User: The target is a bacterial acetolactate synthase small subunit: MNQYQLSVNAHYRPEILERILRVVRHRGFRVNAMTMGQPAEADAISIEMTVSSLRSVELLSVQLTKLMDVTSVQVK
The starting antibody Fv is: VH: QITLKESGPTLVKPTQTLTLTCTVSGFSLTRYGVHWIRQPPGKALEWLGVIHYKGQKGYNAAFMSRLTITKDNSKNQVVLTMNNMDPVDTATYYCARRGLGISALAYWGQGTLVTVSS VL: DIQMTQSPSSLSASVGDRVTITCKASQDVEKGLAWYQQKPGKAPKLLIYDATNLQTGVPDRFSGSGYGTDFTFTISSLQPEDIATYFCQQGLLAPMTFGQGTKLEIK

Here is the predicted structure of the unmutated complex.
Amino acid sequence: MNQYQLSVNAHYRPEILERILRVVRHRGFRVNAMTMGQPAEADAISIEMTVSSLRSVELLSVQLTKLMDVTSVQVK
Amino acid sequence: QITLKESGPTLVKPTQTLTLTCTVSGFSLTRYGVHWIRQPPGKALEWLGVIHYKGQKGYNAAFMSRLTITKDNSKNQVVLTMNNMDPVDTATYYCARRGLGISALAYWGQGTLVTVSS
Amino acid sequence: DIQMTQSPSSLSASVGDRVTITCKASQDVEKGLAWYQQKPGKAPKLLIYDATNLQTGVPDRFSGSGYGTDFTFTISSLQPEDIATYFCQQGLLAPMTFGQGTKLEIK
Repeated sequence: MNQYQLSVNAHYRPEILERILRVVRHRGFRVNAMTMGQPAEADAISIEMTVSSLRSVELLSVQLTKLMDVTSVQVK
Repeated sequence: QITLKESGPTLVKPTQTLTLTCTVSGFSLTRYGVHWIRQPPGKALEWLGVIHYKGQKGYNAAFMSRLTITKDNSKNQVVLTMNNMDPVDTATYYCARRGLGISALAYWGQGTLVTVSS
Repeated sequence: DIQMTQSPSSLSASVGDRVTITCKASQDVEKGLAWYQQKPGKAPKLLIYDATNLQTGVPDRFSGSGYGTDFTFTISSLQPEDIATYFCQQGLLAPMTFGQGTKLEIK
């Protein structure tokens, strides 16, 4: 079981957090900690999360970047 | 008023590199990304890619090997570069921006027709 | 990539008619579906976003419905100025993809 830190930037939409968390859950990752930054500018959101899984985090990152509202994903 | 305008050559020979510039007004490239879309004559629109407000890029895999999108925030310019042009790349090229708080493209340039022929 | 299939490809109707165009996605796009109008020589104009929401400044005779894979665009009473090609577009997953268009004519 490995633990990873992700930084996800996205356009703000009411459903964006739920949509991101659904991808994380569907890909078999447990969310251990999460913070969501205030929109720094209109139409933006920043999410920092700590996740754990036996699965590859790179595959999770690829799936998150397929969301059109997600602008970047960084694995730390 | 939000505007986008495409500029560049209208005729390109096969194998040449196309460079198009999208000049924006009424919004900042530090706050909004810009998308590139093309439409071959009589065919569906094709999404080429996006440059996001922080400079991260997303490309359609079908064009990724020969497509580069860059920008200059201070000049309000987004630049599309497409290498190795072919007659099948003949299309009207558009730049576009999302609407505030929506995923759809609410603002479009007028488009520029690029013809690729010998 | 998510394929967007429109039906019909062309349509002829009279002023005052109710017009319906359908769009089917090859996989679930939730509500991430937009409808555009395009007139010859012009850029697309956004009409409907998030499947059902009317864009600002668009007449209320235009509407959209659907969720997931099956979507419908309706003009409740066709007007002469509605001659155009209409496209659906999914914007949930990269790459954005567009339907092939429905050419609408007034008879």
Where do they meet?

Model: All structures and binding effects here come from computation, not measurement. Numbering runs sequentially along each chain rather than by an antibody scheme, and residues not marked heavy or light belong to the target.

The light chain faces a charged patch of R13, E15, R19 and R22, and forms backbone hydrogen bonds with K66 and M68. Both chains pack around M68, while the heavy chain also reaches H11, D43, D69, T71 and S72.

User: What does light E30W + light A94W do?

Model: Light E30 forms salt bridges with R19 and R22, and light A94 bonds to K66, backbone to backbone. The predicted effect is strongly negative. The candidate cannot be placed reliably on the target, so there are no contacts to show which tryptophan is responsible.

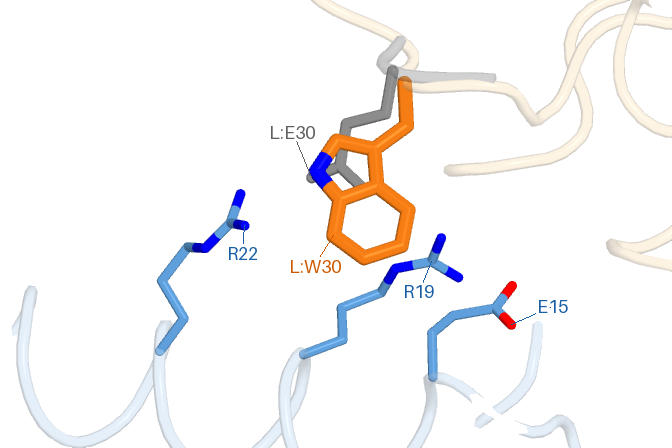
Light E30W, overlaid on the earlier pose near target E15, R19 and R22, with the old side chain gray, the new one orange and target residues blue. Each close-up shows one of several predicted models, with close polar atoms joined by dashes; some don't hold up in repeat predictions, and the text doesn't count them.

User: And heavy S103T + light G32D + light G91S?

Model: Heavy S103 grazes R13 and D69, light G32 has no lasting contact, and light G91 brushes M68. Predicted affinity increases, making this the best design so far. Heavy T103 packs against M68, light D32 pairs with R13 and R19, and light S91 stays marginal. The new salt bridges and packing plausibly outweigh placing an acid near E15 and D69, though no mutation can be credited alone.

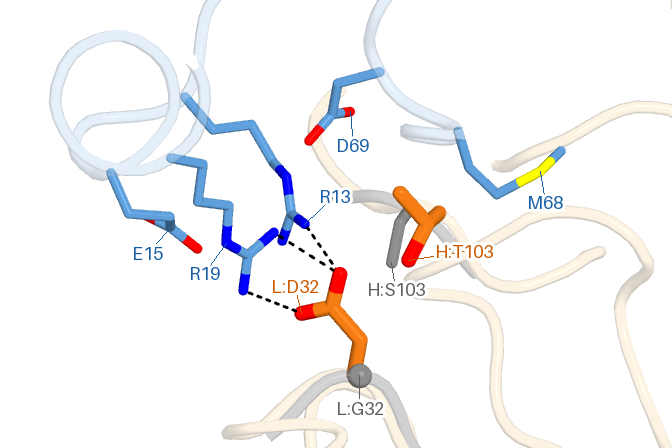
Light G32D and heavy S103T with target R13, E15, R19, M68 and D69.

User: From there, how does heavy H52Y + heavy R98H fare?

Model: Heavy H52 rests on T71. Heavy R98 lies against H11, bonds to the M68 backbone and pairs with D69. Predicted affinity is about the same, so neither mutation is kept. Heavy Y52 still covers T71, while heavy H98 packs and hydrogen-bonds with H11, which may offset the lost salt bridge.

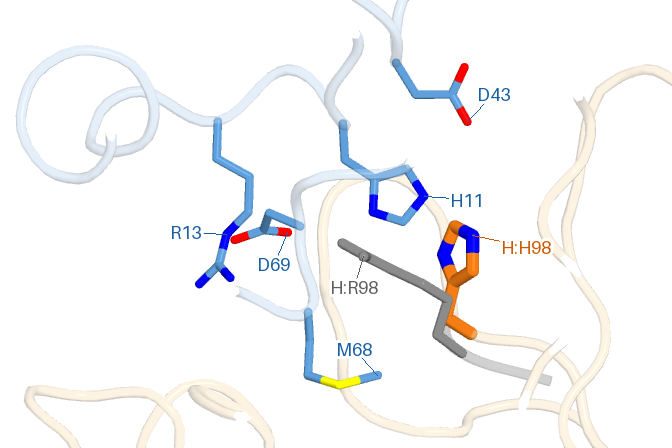
Heavy R98H with target H11, R13, D43, M68 and D69.

User: What about heavy R31N + heavy H52Q + light K31W?

Model: Heavy R31 forms a salt bridge with E41, light K31 forms one with E15, and heavy H52 touches T71. This candidate is predicted to diminish binding sharply. Heavy Q52 retains T71, but heavy N31 only skims A42, and light W31 meets E15 through packing and a hydrogen bond. Removing positive partners from both acids is the likely cost.

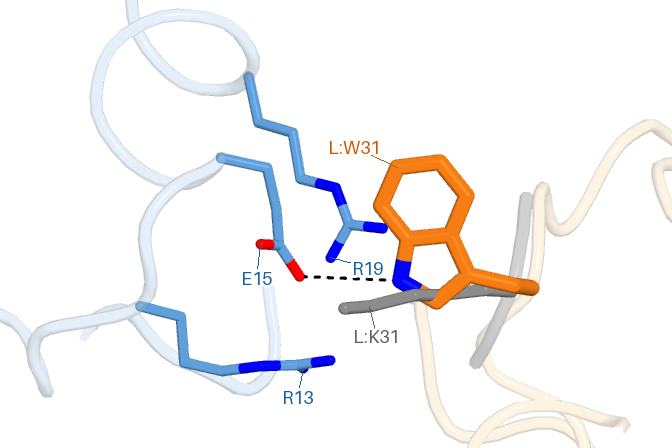
Light K31W beside target R13, E15 and R19.

User: What happens with light E30D + light D32A?

Model: Light E30 bridges R19 and R22, and light D32 bridges R13 and R19. Predicted affinity decreases. The shorter light D30 reaches only R19, light A32 hardly touches it, and light K31 loses its pairing with E15. The arginine cluster seems to need more negative charge within reach.

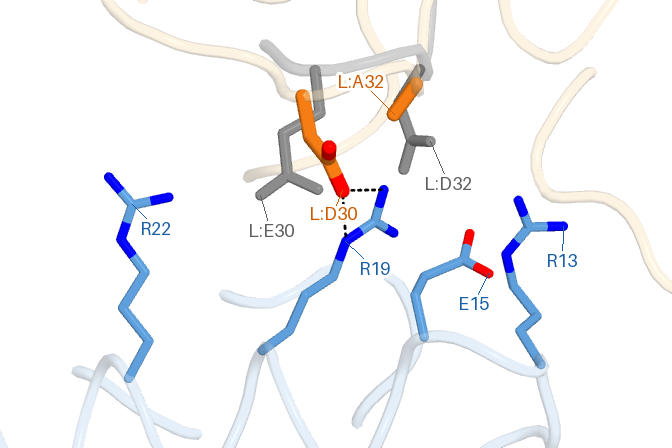
Light E30D and light D32A facing target R13, E15, R19 and R22.

User: And heavy R98N + heavy G101A + light S91G?

Model: Heavy R98 engages H11, M68 and D69, whereas heavy G101 just brushes R13, as light S91 does M68. The predicted effect is negative. Neither new heavy residue holds a contact, and light G91 remains peripheral. Since histidine is tolerated at heavy 98 without a salt bridge, losing that position's hold on H11 may matter more than losing its charge.

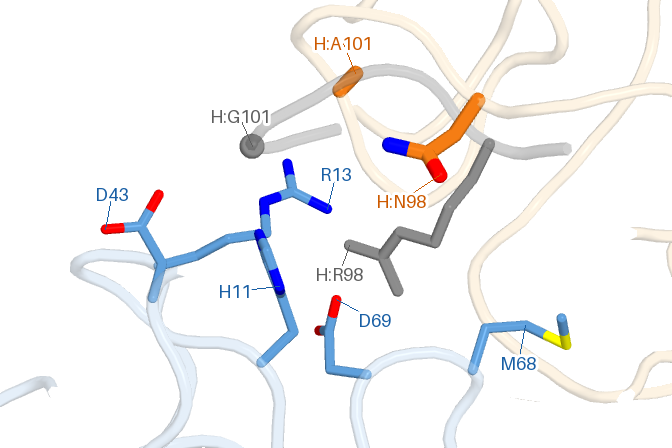
Heavy R98N and heavy G101A with target H11, R13, D43, M68 and D69.

User: How about heavy H52Y + light A94G?

Model: Heavy H52 sits on T71, and light A94 both packs against K66 and bonds to its backbone. The predicted effect is neutral, and the candidate is set aside. Heavy Y52 keeps T71 and light G94 keeps the backbone bond, suggesting that the alanine's methyl group adds little.

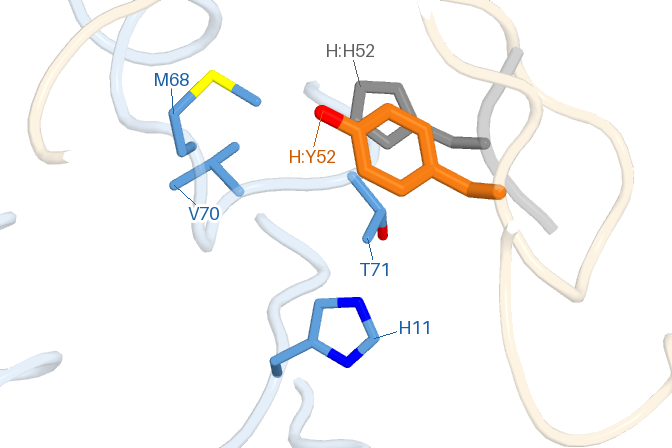
Heavy H52Y near target H11, M68, V70 and T71.

User: What does light S91L do alone?

Model: Light S91 makes only glancing contact with M68. Predicted affinity is essentially unchanged, so serine stays. Leucine also just grazes M68, so this position probably contributes little directly.

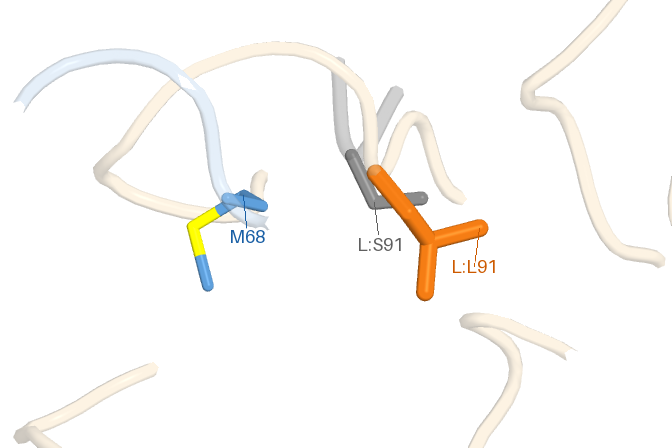
Light S91L beside target M68.

User: And light E30W by itself?

Model: Light E30 pairs with R19 and R22, although it lies near the like-charged E18. The mutation is predicted to diminish binding. Tryptophan spreads over all three residues, but that packing apparently cannot replace the salt bridges.

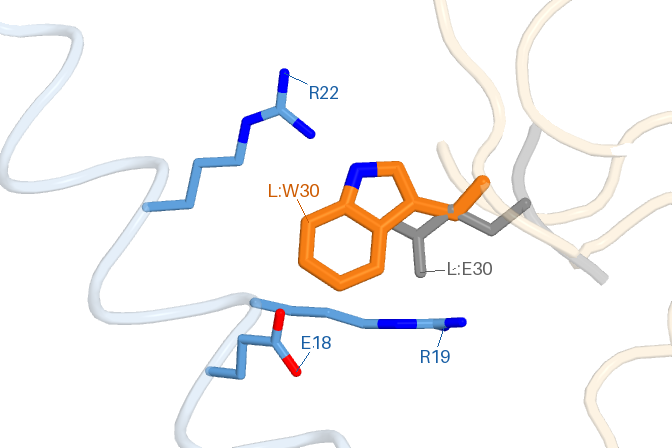
Light E30W with target E18, R19 and R22.

User: What comes of heavy Q56L + heavy T103R?

Model: Heavy Q56 touches S72 and hydrogen-bonds to the V73 backbone, while heavy T103 leans on M68. Predicted affinity decreases steeply. Heavy L56 packs against T65, T71 and S72, but its side chain cannot hydrogen-bond. Heavy R103 leaves M68 to pair with E15 and D69, and light K31 loses its salt bridge to E15. The new charge also sits near R13 and R19, so repulsion and lost contacts may outweigh the gains.

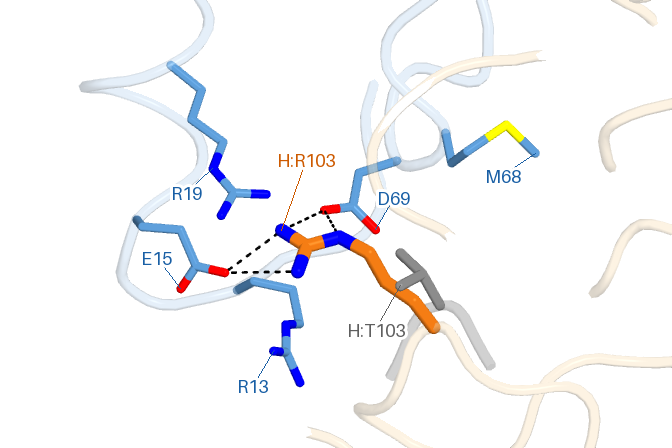
Heavy T103R among target R13, E15, R19, M68 and D69.

User: How does heavy Y53N + heavy G101N fare?

Model: Heavy Y53 lies against H11 and T71, and heavy G101 skims R13. The pair is predicted to boost binding, giving a new best design so far. Heavy N53 only brushes T71, and heavy N101 lightly touches Y12, R13 and D43. These contacts do not explain the gain.

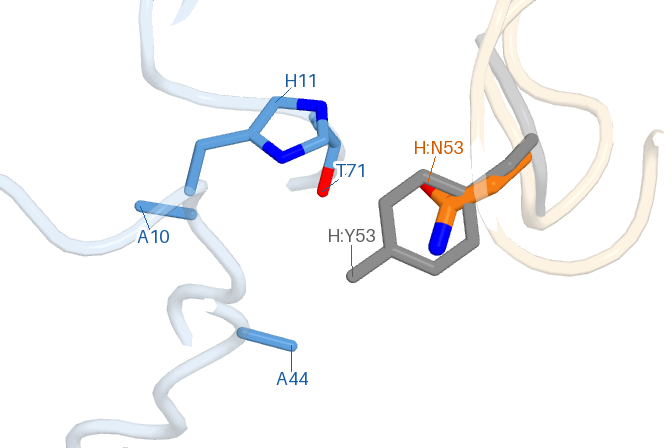
Heavy Y53N near target A10, H11, A44 and T71.

User: On that background, what about heavy H52N + heavy N53S + light M96L?

Model: Heavy H52 packs against T71, heavy N53 grazes it, and light M96 meets M68. Here the predicted effect is strongly negative. Heavy N52 adds a hydrogen bond to T71, heavy S53 skims A44, and light L96 retains M68. The cost may lie elsewhere, as heavy Y32 loses H11 and heavy Q56 loses its bond to V73.

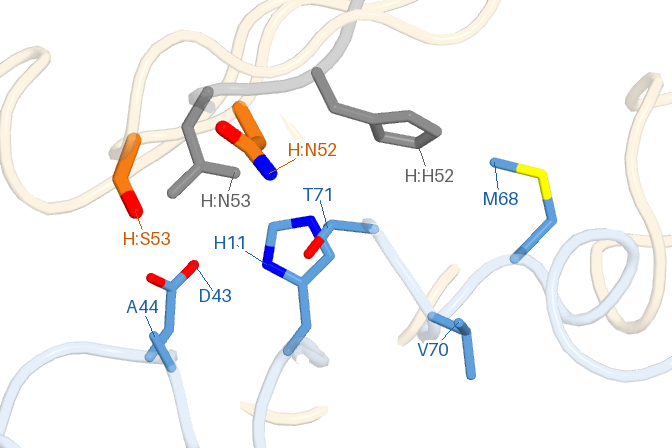
Heavy H52N and heavy N53S with target H11, D43, A44, M68, V70 and T71.

User: What does heavy G58Y do?

Model: Heavy G58 has no stable contact with the target. The predicted effect is positive, and this becomes the best design so far. The tyrosine lies against T65 and K66, probably burying helix surface that glycine cannot reach.

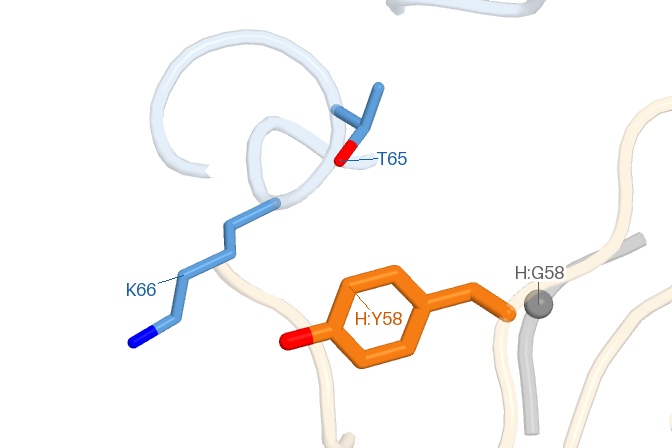
Heavy G58Y beside target T65 and K66.

User: And heavy T103K?

Model: Heavy T103 rests against M68. This single mutation is predicted to diminish binding greatly. Lysine pairs with D69 but leaves M68 and sits by R13 and R19, while light D32 loses its salt bridge to R13. As with arginine, a long positive side chain here seems to upset the surrounding charge network.

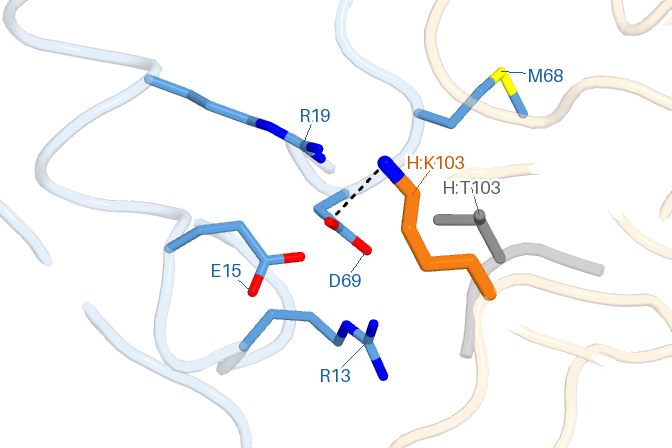
Heavy T103K among target R13, E15, R19, M68 and D69.

User: What happens with light K31E + light M96Y?

Model: Light K31 pairs with E15 while lying near R13, and light M96 contacts M68. Predicted affinity decreases. Light E31 gains a salt bridge to R19 but faces the like-charged E15. Light Y96 still packs against M68, whereas heavy T103 no longer does. Either the charge reversal or the altered packing could be responsible.

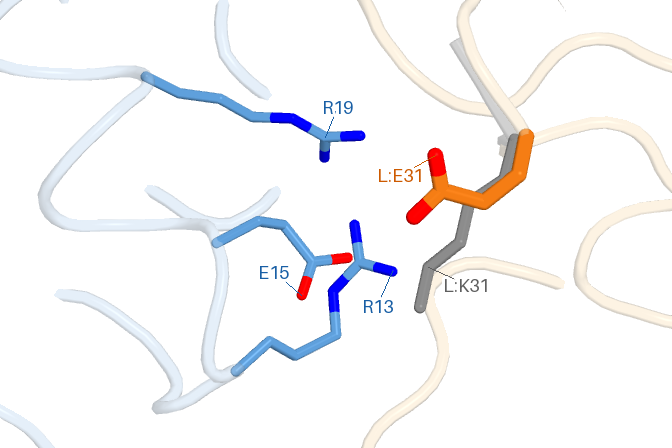
Light K31E with target R13, E15 and R19.

User: How about heavy T103S + light K31S + light D32V?

Model: Heavy T103 touches M68, light K31 pairs with E15, and light D32 bridges R13 and R19. Together the mutations have a negative predicted effect. Heavy S103 hydrogen-bonds to D69 instead, light S31 loses contact, and light V32 merely grazes R19. The missing light-chain salt bridges are a likely cause, though heavy R98 also switches from D69 to D43.

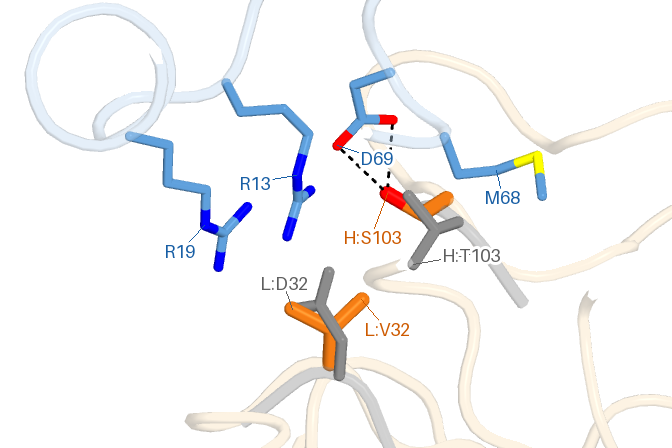
Heavy T103S and light D32V with target R13, R19, M68 and D69.

User: Which design comes out best overall?

Model: It carries heavy Y53N + heavy G58Y + heavy G101N + heavy S103T + light G32D + light G91S. Its predicted affinity increases greatly over the start, and its interface is modelled with confidence.

Its sequence is: VH: QITLKESGPTLVKPTQTLTLTCTVSGFSLTRYGVHWIRQPPGKALEWLGVIHNKGQKYYNAAFMSRLTITKDNSKNQVVLTMNNMDPVDTATYYCARRGLNITALAYWGQGTLVTVSS VL: DIQMTQSPSSLSASVGDRVTITCKASQDVEKDLAWYQQKPGKAPKLLIYDATNLQTGVPDRFSGSGYGTDFTFTISSLQPEDIATYFCQQSLLAPMTFGQGTKLEIK

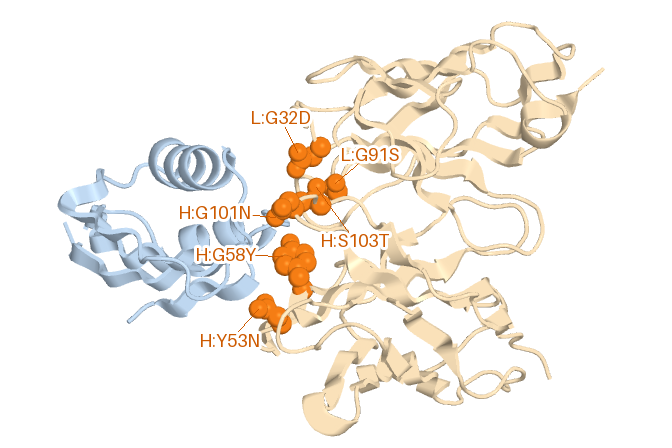
The whole final complex, with the target pale blue, the binder pale orange and the side chains that differ from the start as orange spheres.

User: What does this target want from a binder?

Model: The predictions favor matched charges over the charged patch: glutamate at light 30 for R19 and R22, aspartate at light 32 for R13 and R19, and lysine at light 31 for E15. On the acidic loop, heavy R31 pairs with E41 and D43.

Around M68, they favor a compact threonine at heavy 103, alongside light M96 and the backbone bonds of light L92 and light A94. Tyrosine at heavy 58 extends the packing to T65 and K66, the only gain traced to a single mutation. Heavy 98 appears to need a side chain that reaches H11, and the bond from heavy Q56 to V73 seems worth preserving. Asparagines at heavy 53 and 101 are favored as a pair, for unclear reasons.

The predictions argue against long positive side chains at heavy 103, tryptophan at light 30, and stripping charges from light 30 to 32. A new salt bridge or extra packing is not expected to help when it displaces well-matched contacts.